Interviewer: The target is phosphoribosyl-ATP pyrophosphatase from Actinomycetota. Its sequence is: MTFEELYNLLEQKKLANPDESNSAMYLALGSSAIGKKVLEEAAESWMAAEFESKENTCAEIAQLLYWTALLAVSANISLEELQNEL

The starting binder is an antibody Fv: VH: QVQLVQSGAEVKKPGASVKVSCRASGYSITDNILSWVRQAPGQGLEWMGWIYAESGKSDYSQKLQGRVTMTTDTSTNTVYMELRTLQSDDTAVYYCARDDSISEVLRGLRGRGVWGQGTTVTVSS VL: DVVMTQSPLSLPVTLGQPASISCRSSQSLDLGFGIRDLNWFQQGPGQSPRRLIYKASRRASGVPDRFSGSGSGTDFTLKISRVEAEDVGVYYCMQTLKMPRTFGGGTKVEIK

Predicted complex (target, then binder):
């Protein structure tokens, strides 16, 4: 799955039933709940880089990308808008 | 330390209600989703529902919809679960737990989850 | 609802020997990007449950390294490399991908 594919999936979850998807549930909870998950995964990514395998570190960074993308979607930021800041 | 401390055991008659408290320490209840889980004697675990104190949003299992209400009091850092119209098959140990999709960021906890000690509710005539 | 099926329901073990518990879900728990919303809990006699494993394979804080989780899709396994007396109790898997959250029926581990 590419980052673009992930982003598009998460945008579709804005209309999904919160009972059928954790992504949809977190979108319904709002950006404060999602932001707390971003902070959690950032800390886990850092600790994995310091103390765990490359494989575990990659998994944590992938989850950090997921939560960060979900946060951007919750703020109604398009992928194009986000990419223009890069 | 992160802890969830629940109210004491309750004995109720059929048709009554019970309200169980769950007081958090070591973190704010506005930081995490909190769930309630019950366990009938000799049985497995049954998820009841969740509440998010910051927004006041909640959802309950379909089985319990209409009989259960979860509320919060942020000033005492406490979550409540009220189960109404009690029947004998509601006899169980009731647990509050932080939802495992949220963990405490500042302590480096890795999905440890925190459960209360449990509250025994006995429903008998 | 996502149905979680555990086997065996009862697992008598000899101290120091390995143990293995299986959990199968009625739906894939993979979301992509390695996200697997499968948890393992241990409940000792007279105690509240505690989480052992989250995200299918990650040990919770304070969990001994003799516990390991593996699996993906619909098939998951909890292993205890060498069973100790303190490991007796009931083990539950739980999915957190969908509402309602659902548990497996439990596996009772006891010393024979």
């Amino acid at each position: 799955m590419t980052f673009e594919e992930l982003y598009n999936l998460l945008e579709q979850k804005k209309l999904a039933n919160p009972d059928e998807s954790n992504s949809a549930m977190y979108l319904a909870l709002g950006s404060s709940a999602i932001g707390k998950k971003v902070l959690e995964e950032a800390a886990e990514s850092w600790m994995a880089a310091e103390f765990e395998s490359k494989e575990n570190t990659c998994a944590e960074i992938a989850q950090l990308l997921y939560w960060t993308a979900l946060l951007a979607v919750s703020a109604n930021i398009s992928l194009e808008e986000l990419q223009n800041e890069l | 330390q992160v802890q969830l401390v629940q109210s004491g055991a309750e004995v109720k008659k059929p048709g009554a209600s019970v309200k169980v408290s769950c007081r958090a320490s070591g973190y704010s209840i506005t930081d995490n989703i909190l769930s309630w889980v019950r366990q009938a004697p000799g049985q497995g675990l049954e998820w009841m529902g969740w509440i998010y104190a910051e927004s006041g949003k909640s959802d309950y299992s379909q089985k319990l919809q209409g009989r259960v209400t979860m509320t919060t009091d942020t000033s005492t850092n406490t979550v409540y679960m009220e189960l109404r119209t009690l029947q004998s098959d509601d006899t169980a140990v009731y647990y509050c737990a932080r939802d495992d999709s949220i963990s405490e960021v500042l302590r480096g906890l890795r999905g440890r989850g925190v459960w209360g000690q449990g509250t025994t509710v006995t429903v008998s005539s | 609802d996502v149905v979680m099926t555990q086997s065996p329901l009862s697992l008598p073990v000899t101290l120091g020997q390995p143990a293995s518990i299986s959990c199968r879900s009625s739906q894939s728990l993979d979301l992509g990007f390695g996200i697997r919303d499968l948890n393992w809990f241990q409940q000792g006699p007279g105690q509240s449950p505690r989480r052992l494993i989250y995200k299918a394979s990650r040990r919770a804080s304070g969990v001994p390294d003799r516990f390991s989780g593996s699996g993906s899709g619909t098939d998951f396994t909890l292993k205890i490399s060498r069973v100790e007396a303190e490991d007796v109790g009931v083990y539950y898997c739980m999915q957190t991908l969908k509402m309602p959250r659902t548990f497996g029926g439990g596996t009772k581990v006891e010393i024979k």

Where is the site?

Designer: On a mostly helical surface, where the heavy chain covers target Met25 and Leu29 and pairs with Lys36. No binder here has been made or assayed; structures and binding effects alike are predictions. Numbering is sequential along each chain, with binder residues marked heavy or light.

Interviewer: I need a binder at least as good as the parent sequence, meaning the best so far. Does heavy Ser101Asp clear that bar?

Designer: Yes, it is predicted to surpass it by far, and becomes the parent sequence. Serine hydrogen-bonds to target Tyr26, whereas aspartate only grazes Glu40. The pose shifts, bringing heavy Ile102 onto target Leu39 and Ala43, so the benefit may come from repositioning.

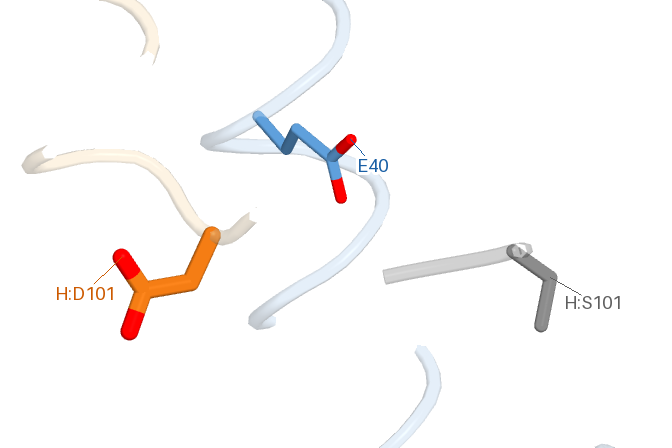
Heavy Ser101Asp near target Glu40, with the old side chain gray and overlaid on the new pose, the new one orange and the target blue. Dashes in these pictures mark polar contacts in a single prediction; the text goes by what most predictions agree on, which may be fewer bonds.

Interviewer: Does light Ile35Met make the binder less effective?

Designer: No, predicted binding is about equal, and the parent sequence stays. Both side chains rest against target Gln63 and Tyr66, which apparently accept either hydrophobic shape.

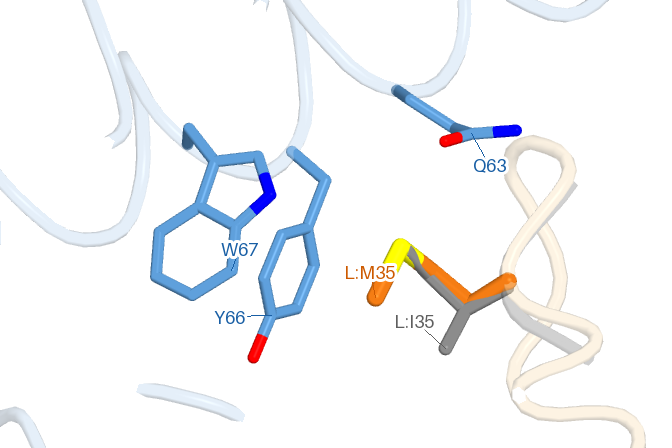
Light Ile35Met with target Gln63, Tyr66 and Trp67.

Interviewer: Does heavy Tyr52Gln raise, lower or preserve binding?

Designer: It lowers predicted binding sharply. Tyrosine lies against target Leu29 and Ala33 and hydrogen-bonds to Ser32 and Lys36. The variant cannot be placed reliably, suggesting that glutamine cannot replace this combination of ring and hydroxyl.

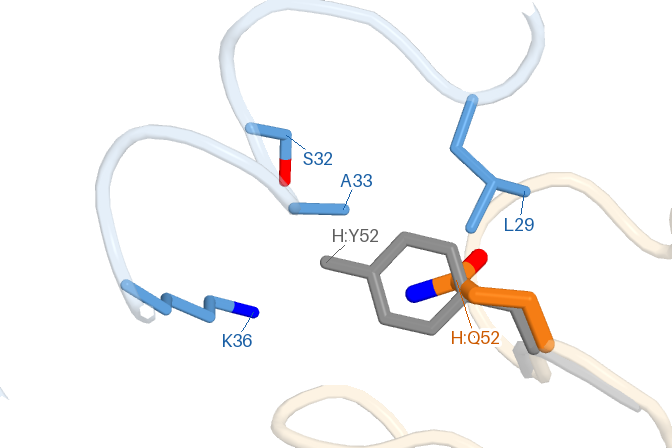
Heavy Tyr52Gln overlaid on the earlier pose, with target Leu29, Ser32, Ala33 and Lys36.

Interviewer: Does a variant with heavy Lys57Ile and Arg110Val plus light Ile35Met and Leu97Ile match the parent sequence?

Designer: No, it is predicted to fall far short. Heavy position 110 loses its salt bridge to target Glu52, while heavy 57 and light 97 lose hydrogen bonds to the target backbone at Ala28 and Asn22. Light 35 also disengages, and no single mutation can be blamed.

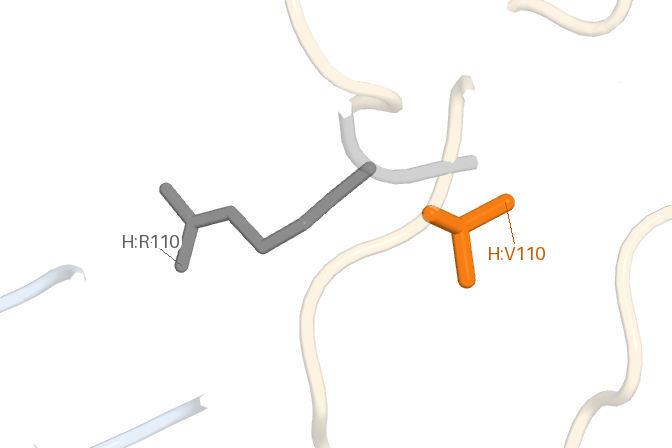
Heavy Arg110Val, with the old binder overlaid on the new pose.

Interviewer: Does heavy Ile102Leu with light Leu97Tyr and Lys98Ser weaken the binder?

Designer: No, it strengthens predicted binding, and all three carry forward. Light Ser98 replaces a positive charge near target Lys13 and hydrogen-bonds to the Glu20 backbone. Heavy Leu102 keeps target Leu39 and trades Ala43 for Glu40. Reduced repulsion may help, though its effect is not isolated.

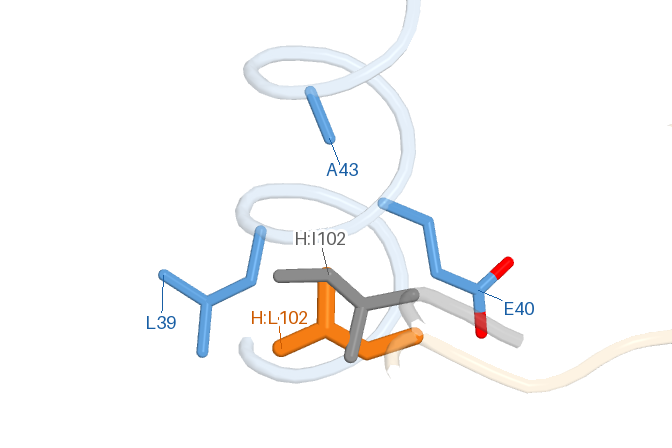
Heavy Ile102Leu with target Leu39, Glu40 and Ala43.

Interviewer: Which way does binding move with heavy Asp101Ser and light Phe33Tyr, Tyr97Leu and Ser98Glu?

Designer: Down, in the prediction. Light Phe33 nestles among target Met1, Thr2, Phe3, Leu6, Ala62 and Leu65. Tyrosine keeps only Met1 and Leu6, perhaps because its hydroxyl suits that greasy pocket poorly. Light 98 also loses its hydrogen bond to target Glu20, so the cause may be shared.

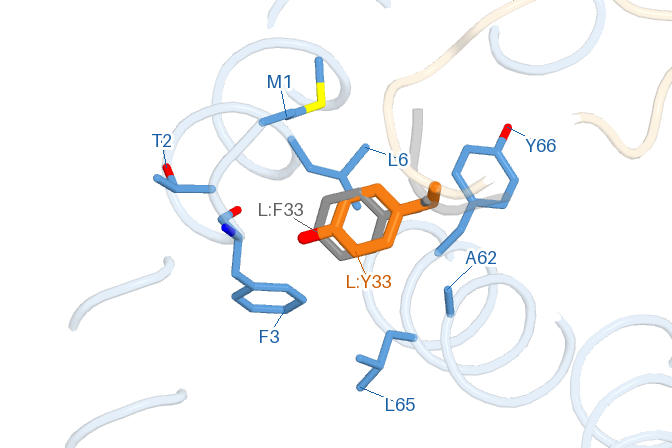
Light Phe33Tyr with target Met1, Phe3, Leu6 and Leu65.

Interviewer: Do heavy Thr30Val and Tyr52Leu with light Arg101Tyr clear the bar?

Designer: No, predicted binding falls far below it. Heavy Leu52 still meets target Leu29 but gives up Ala33 and the hydrogen bonds to Ser32 and Lys36. Heavy 30 loses its backbone bond to that lysine too, while light 101 keeps a bond to target Asn22. That suggests trouble on the heavy side.

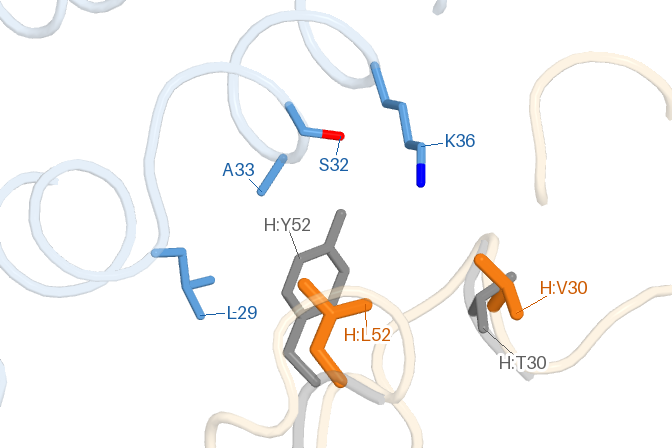
Heavy Tyr52Leu and Thr30Val with target Leu29, Ser32, Ala33 and Lys36.

Interviewer: Is the binder less effective with heavy Ser58Thr and Asp101Ser plus light Leu31Glu and Ile35Met?

Designer: No, it is predicted to be more effective, and this becomes the parent sequence. Light Leu31 lies against target Leu9 and Tyr66; glutamate keeps Tyr66 and adds hydrogen bonds to Ser23 and the Asn22 backbone, plausibly suiting this polar edge. Light Met35 also reaches target Trp67. The heavy mutations make little contact, and aspartate at heavy 101 appears dispensable in this combination.

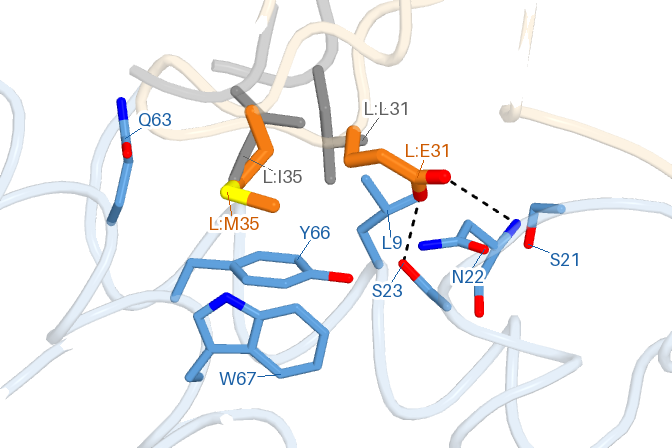
Light Leu31Glu and Ile35Met with target Leu9, Asn22, Ser23, Tyr66 and Trp67.

Interviewer: Does light Asp30Val raise, lower or preserve binding?

Designer: It lowers computed binding. Neither side chain holds the target steadily, but neighbouring light Glu31 loses its bond to the target Asn22 backbone and its packing against Asn22 and Tyr66. The effect may be indirect, through loop shape.

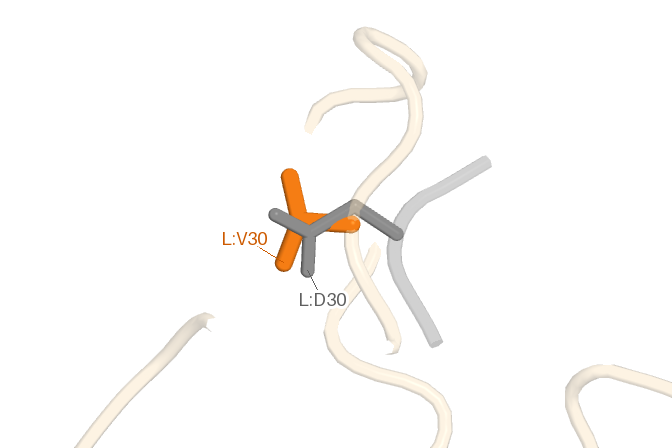
Light Asp30Val, with no target residue near enough to draw.

Interviewer: Do heavy Ile33Met and Arg107Ser with light Asp30Val and Asp37Leu at least match the parent sequence?

Designer: Yes, they are predicted to surpass it, and all four are kept. Heavy Met33 adds target Tyr26 to the existing Leu29 contact, light Leu37 settles against target Asn22, and light Glu31 gains a salt bridge to target Lys13. Heavy 107 and light 30 have no lasting contact. Better packing may offset the valine, which is unfavorable alone.

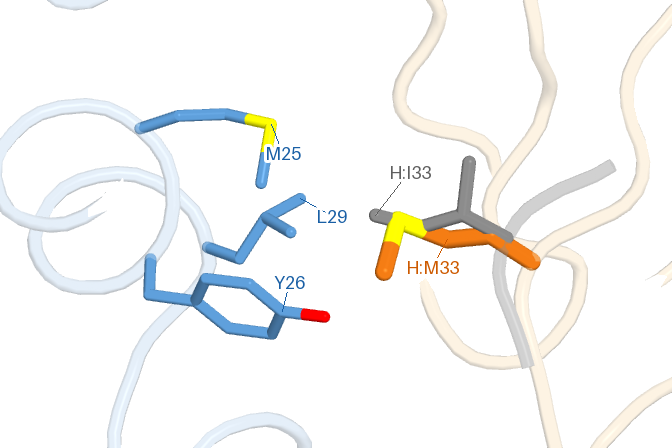
Heavy Ile33Met with target Met25, Tyr26 and Leu29.

Interviewer: Do heavy Thr30Ile and Tyr52Trp with light Phe33Ser and Met35Ile reduce effectiveness?

Designer: Yes, greatly, by prediction. Small, polar light Ser33 only skims the pocket that phenylalanine fills. Heavy Trp52 lies against target Ala33 and Lys36 but loses Leu29 and the hydrogen bond to Lys36. Either could matter; the other two mutated positions keep their contacts.

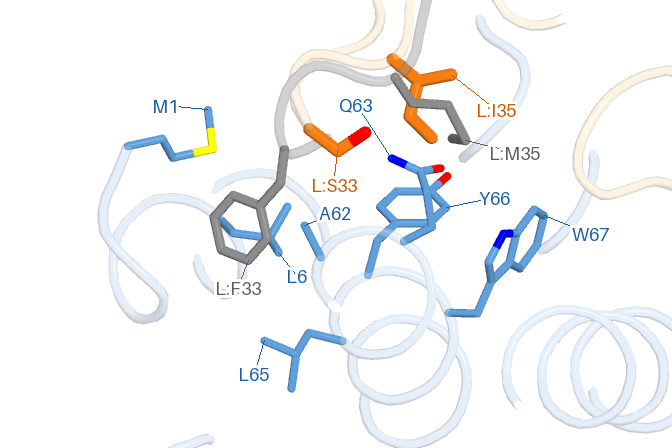
Light Phe33Ser and Met35Ile with target Met1, Leu6, Gln63 and Tyr66.

Interviewer: What happens to binding with heavy Trp50Ile and Asp59Tyr plus light Phe33Gly and Ser98Tyr?

Designer: It is predicted to drop. Light Gly33 leaves the pocket unfilled, and heavy Ile50 loses tryptophan's packing against target Met25 and Leu29. Heavy Tyr59 picks up those residues and removes a negative charge near target Asp19, which may cushion the loss.

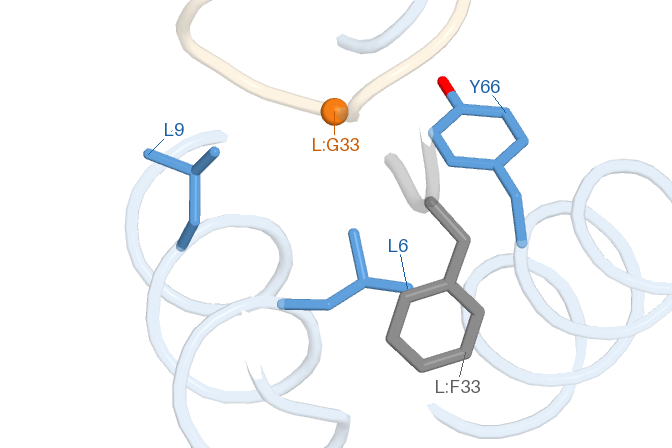
Light Phe33Gly with target Leu6, Leu9 and Tyr66, the old binder overlaid on the new pose.

Interviewer: Do heavy Asp31Asn and Ser101Ala with light Arg58Thr and Arg101Gly meet the bar?

Designer: No, modelled binding falls short. Light 58 loses salt bridges to target Glu52 and Glu60, and light 101 loses its hydrogen bond to target Asn22. Both heavy positions make only glancing contact before and after, so the missing arginines are the likelier cause.

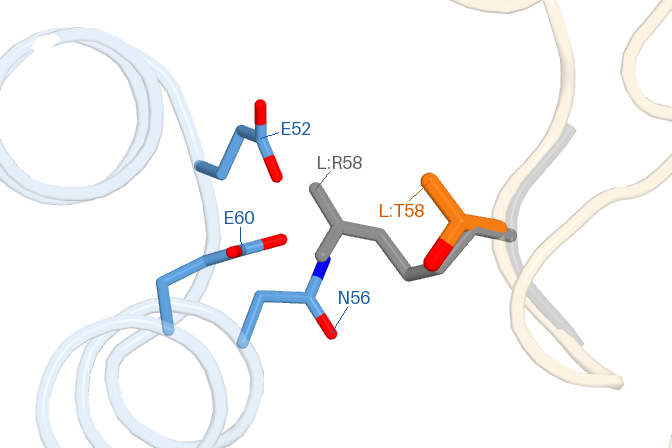
Light Arg58Thr with target Glu52, Asn56 and Glu60.

Interviewer: Does light Phe33Glu make the binder less effective?

Designer: Yes, far less, in the prediction. Glutamate keeps none of the ring's contacts, including target Phe3, Leu6 and Leu65. This mutation stands alone, and the likely explanation is that a carboxylate is costly to bury among hydrophobic side chains.

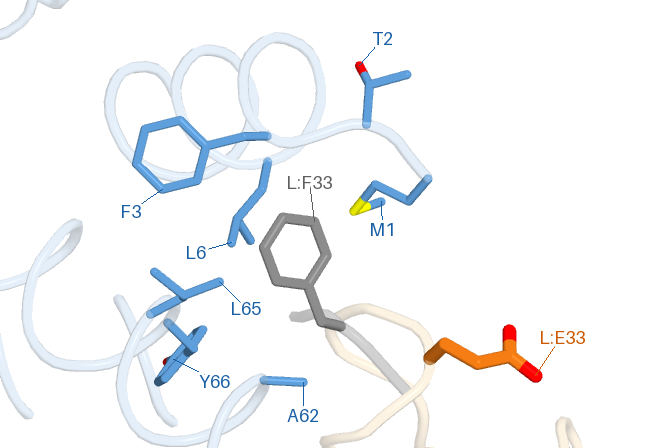
Light Phe33Glu with target Met1, Phe3, Leu6 and Leu65.

Interviewer: Does heavy Ser101Gly with light Phe33Asp and Tyr97Phe raise, lower or preserve binding?

Designer: It lowers expected binding steeply. Light Asp33 merely brushes target Met1 and Leu6, consistent with a pocket that disfavors charge. Light Phe97 lacks tyrosine's hydroxyl and loses the bond to target Lys13, while heavy 101 gives up only a marginal contact.

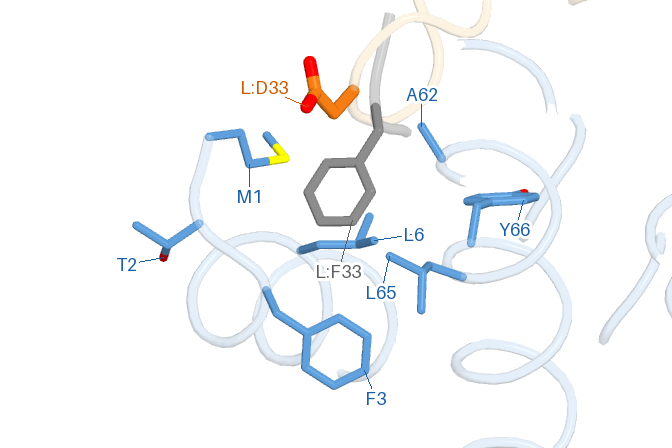
Light Phe33Asp with target Met1, Phe3, Leu6 and Leu65.

Interviewer: Do heavy Tyr52Met, Lys57Phe and Val105His with light Phe33Gln hold level with the parent sequence?

Designer: No, they are predicted to fall far behind. The original heavy residues cover target Leu29, Ala33, Ala43 and Glu44, and light Phe33 fills its pocket. Several patches may suffer together, but without a reliable pose the new contacts are unknown.

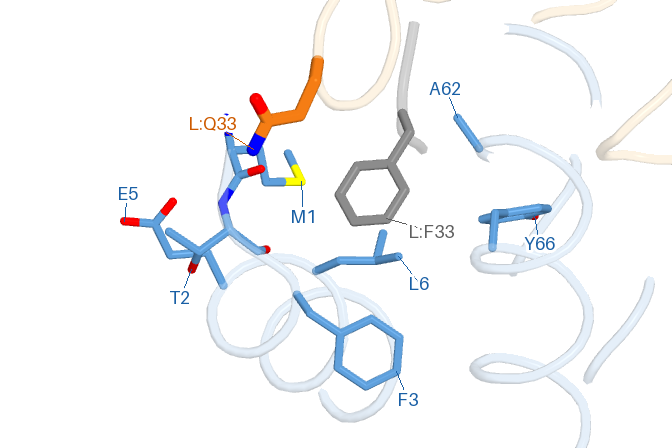
Light Phe33Gln overlaid on the earlier pose, with target Met1, Phe3, Leu6 and Tyr66.

Interviewer: Which design is best overall?

Designer: The one carrying heavy Ile33Met, Ser58Thr, Ile102Leu and Arg107Ser, with light Asp30Val, Leu31Glu, Ile35Met, Asp37Leu, Leu97Tyr and Lys98Ser. It has a confidently modelled interface and is predicted to bind far better than the start. Its sequence is: VH: QVQLVQSGAEVKKPGASVKVSCRASGYSITDNMLSWVRQAPGQGLEWMGWIYAESGKTDYSQKLQGRVTMTTDTSTNTVYMELRTLQSDDTAVYYCARDDSLSEVLSGLRGRGVWGQGTTVTVSS VL: DVVMTQSPLSLPVTLGQPASISCRSSQSLVEGFGMRLLNWFQQGPGQSPRRLIYKASRRASGVPDRFSGSGSGTDFTLKISRVEAEDVGVYYCMQTYSMPRTFGGGTKVEIK

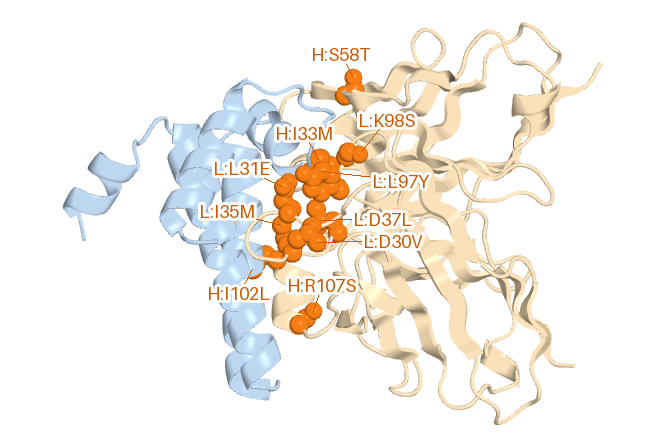
The whole final complex, with the target pale blue, the binder pale orange and side chains that differ from the start as orange spheres.

Interviewer: What does this target want from a binder?

Designer: The predictions favor two aromatic anchors, each supported by a single-mutation variant: light Phe33 in the pocket around target Phe3, Leu6 and Leu65, and heavy Tyr52 across target Leu29 and Ala33, bonding to Lys36.

Evidence elsewhere comes mainly from combined mutations. It favors hydrophobic side chains at heavy 33, 50 and 102 and light 35 and 37, and hydrogen-bonding partners at light Glu31, Tyr97 and Arg101 around target Lys13, Asn22 and Ser23. Positive charges at heavy Arg110 and light Arg58 suit the target's Glu44, Glu52 and Glu60.

The predictions argue against small, polar or charged replacements for light Phe33, giving up heavy Tyr52, removing those arginines, or placing a positive charge beside target Lys13.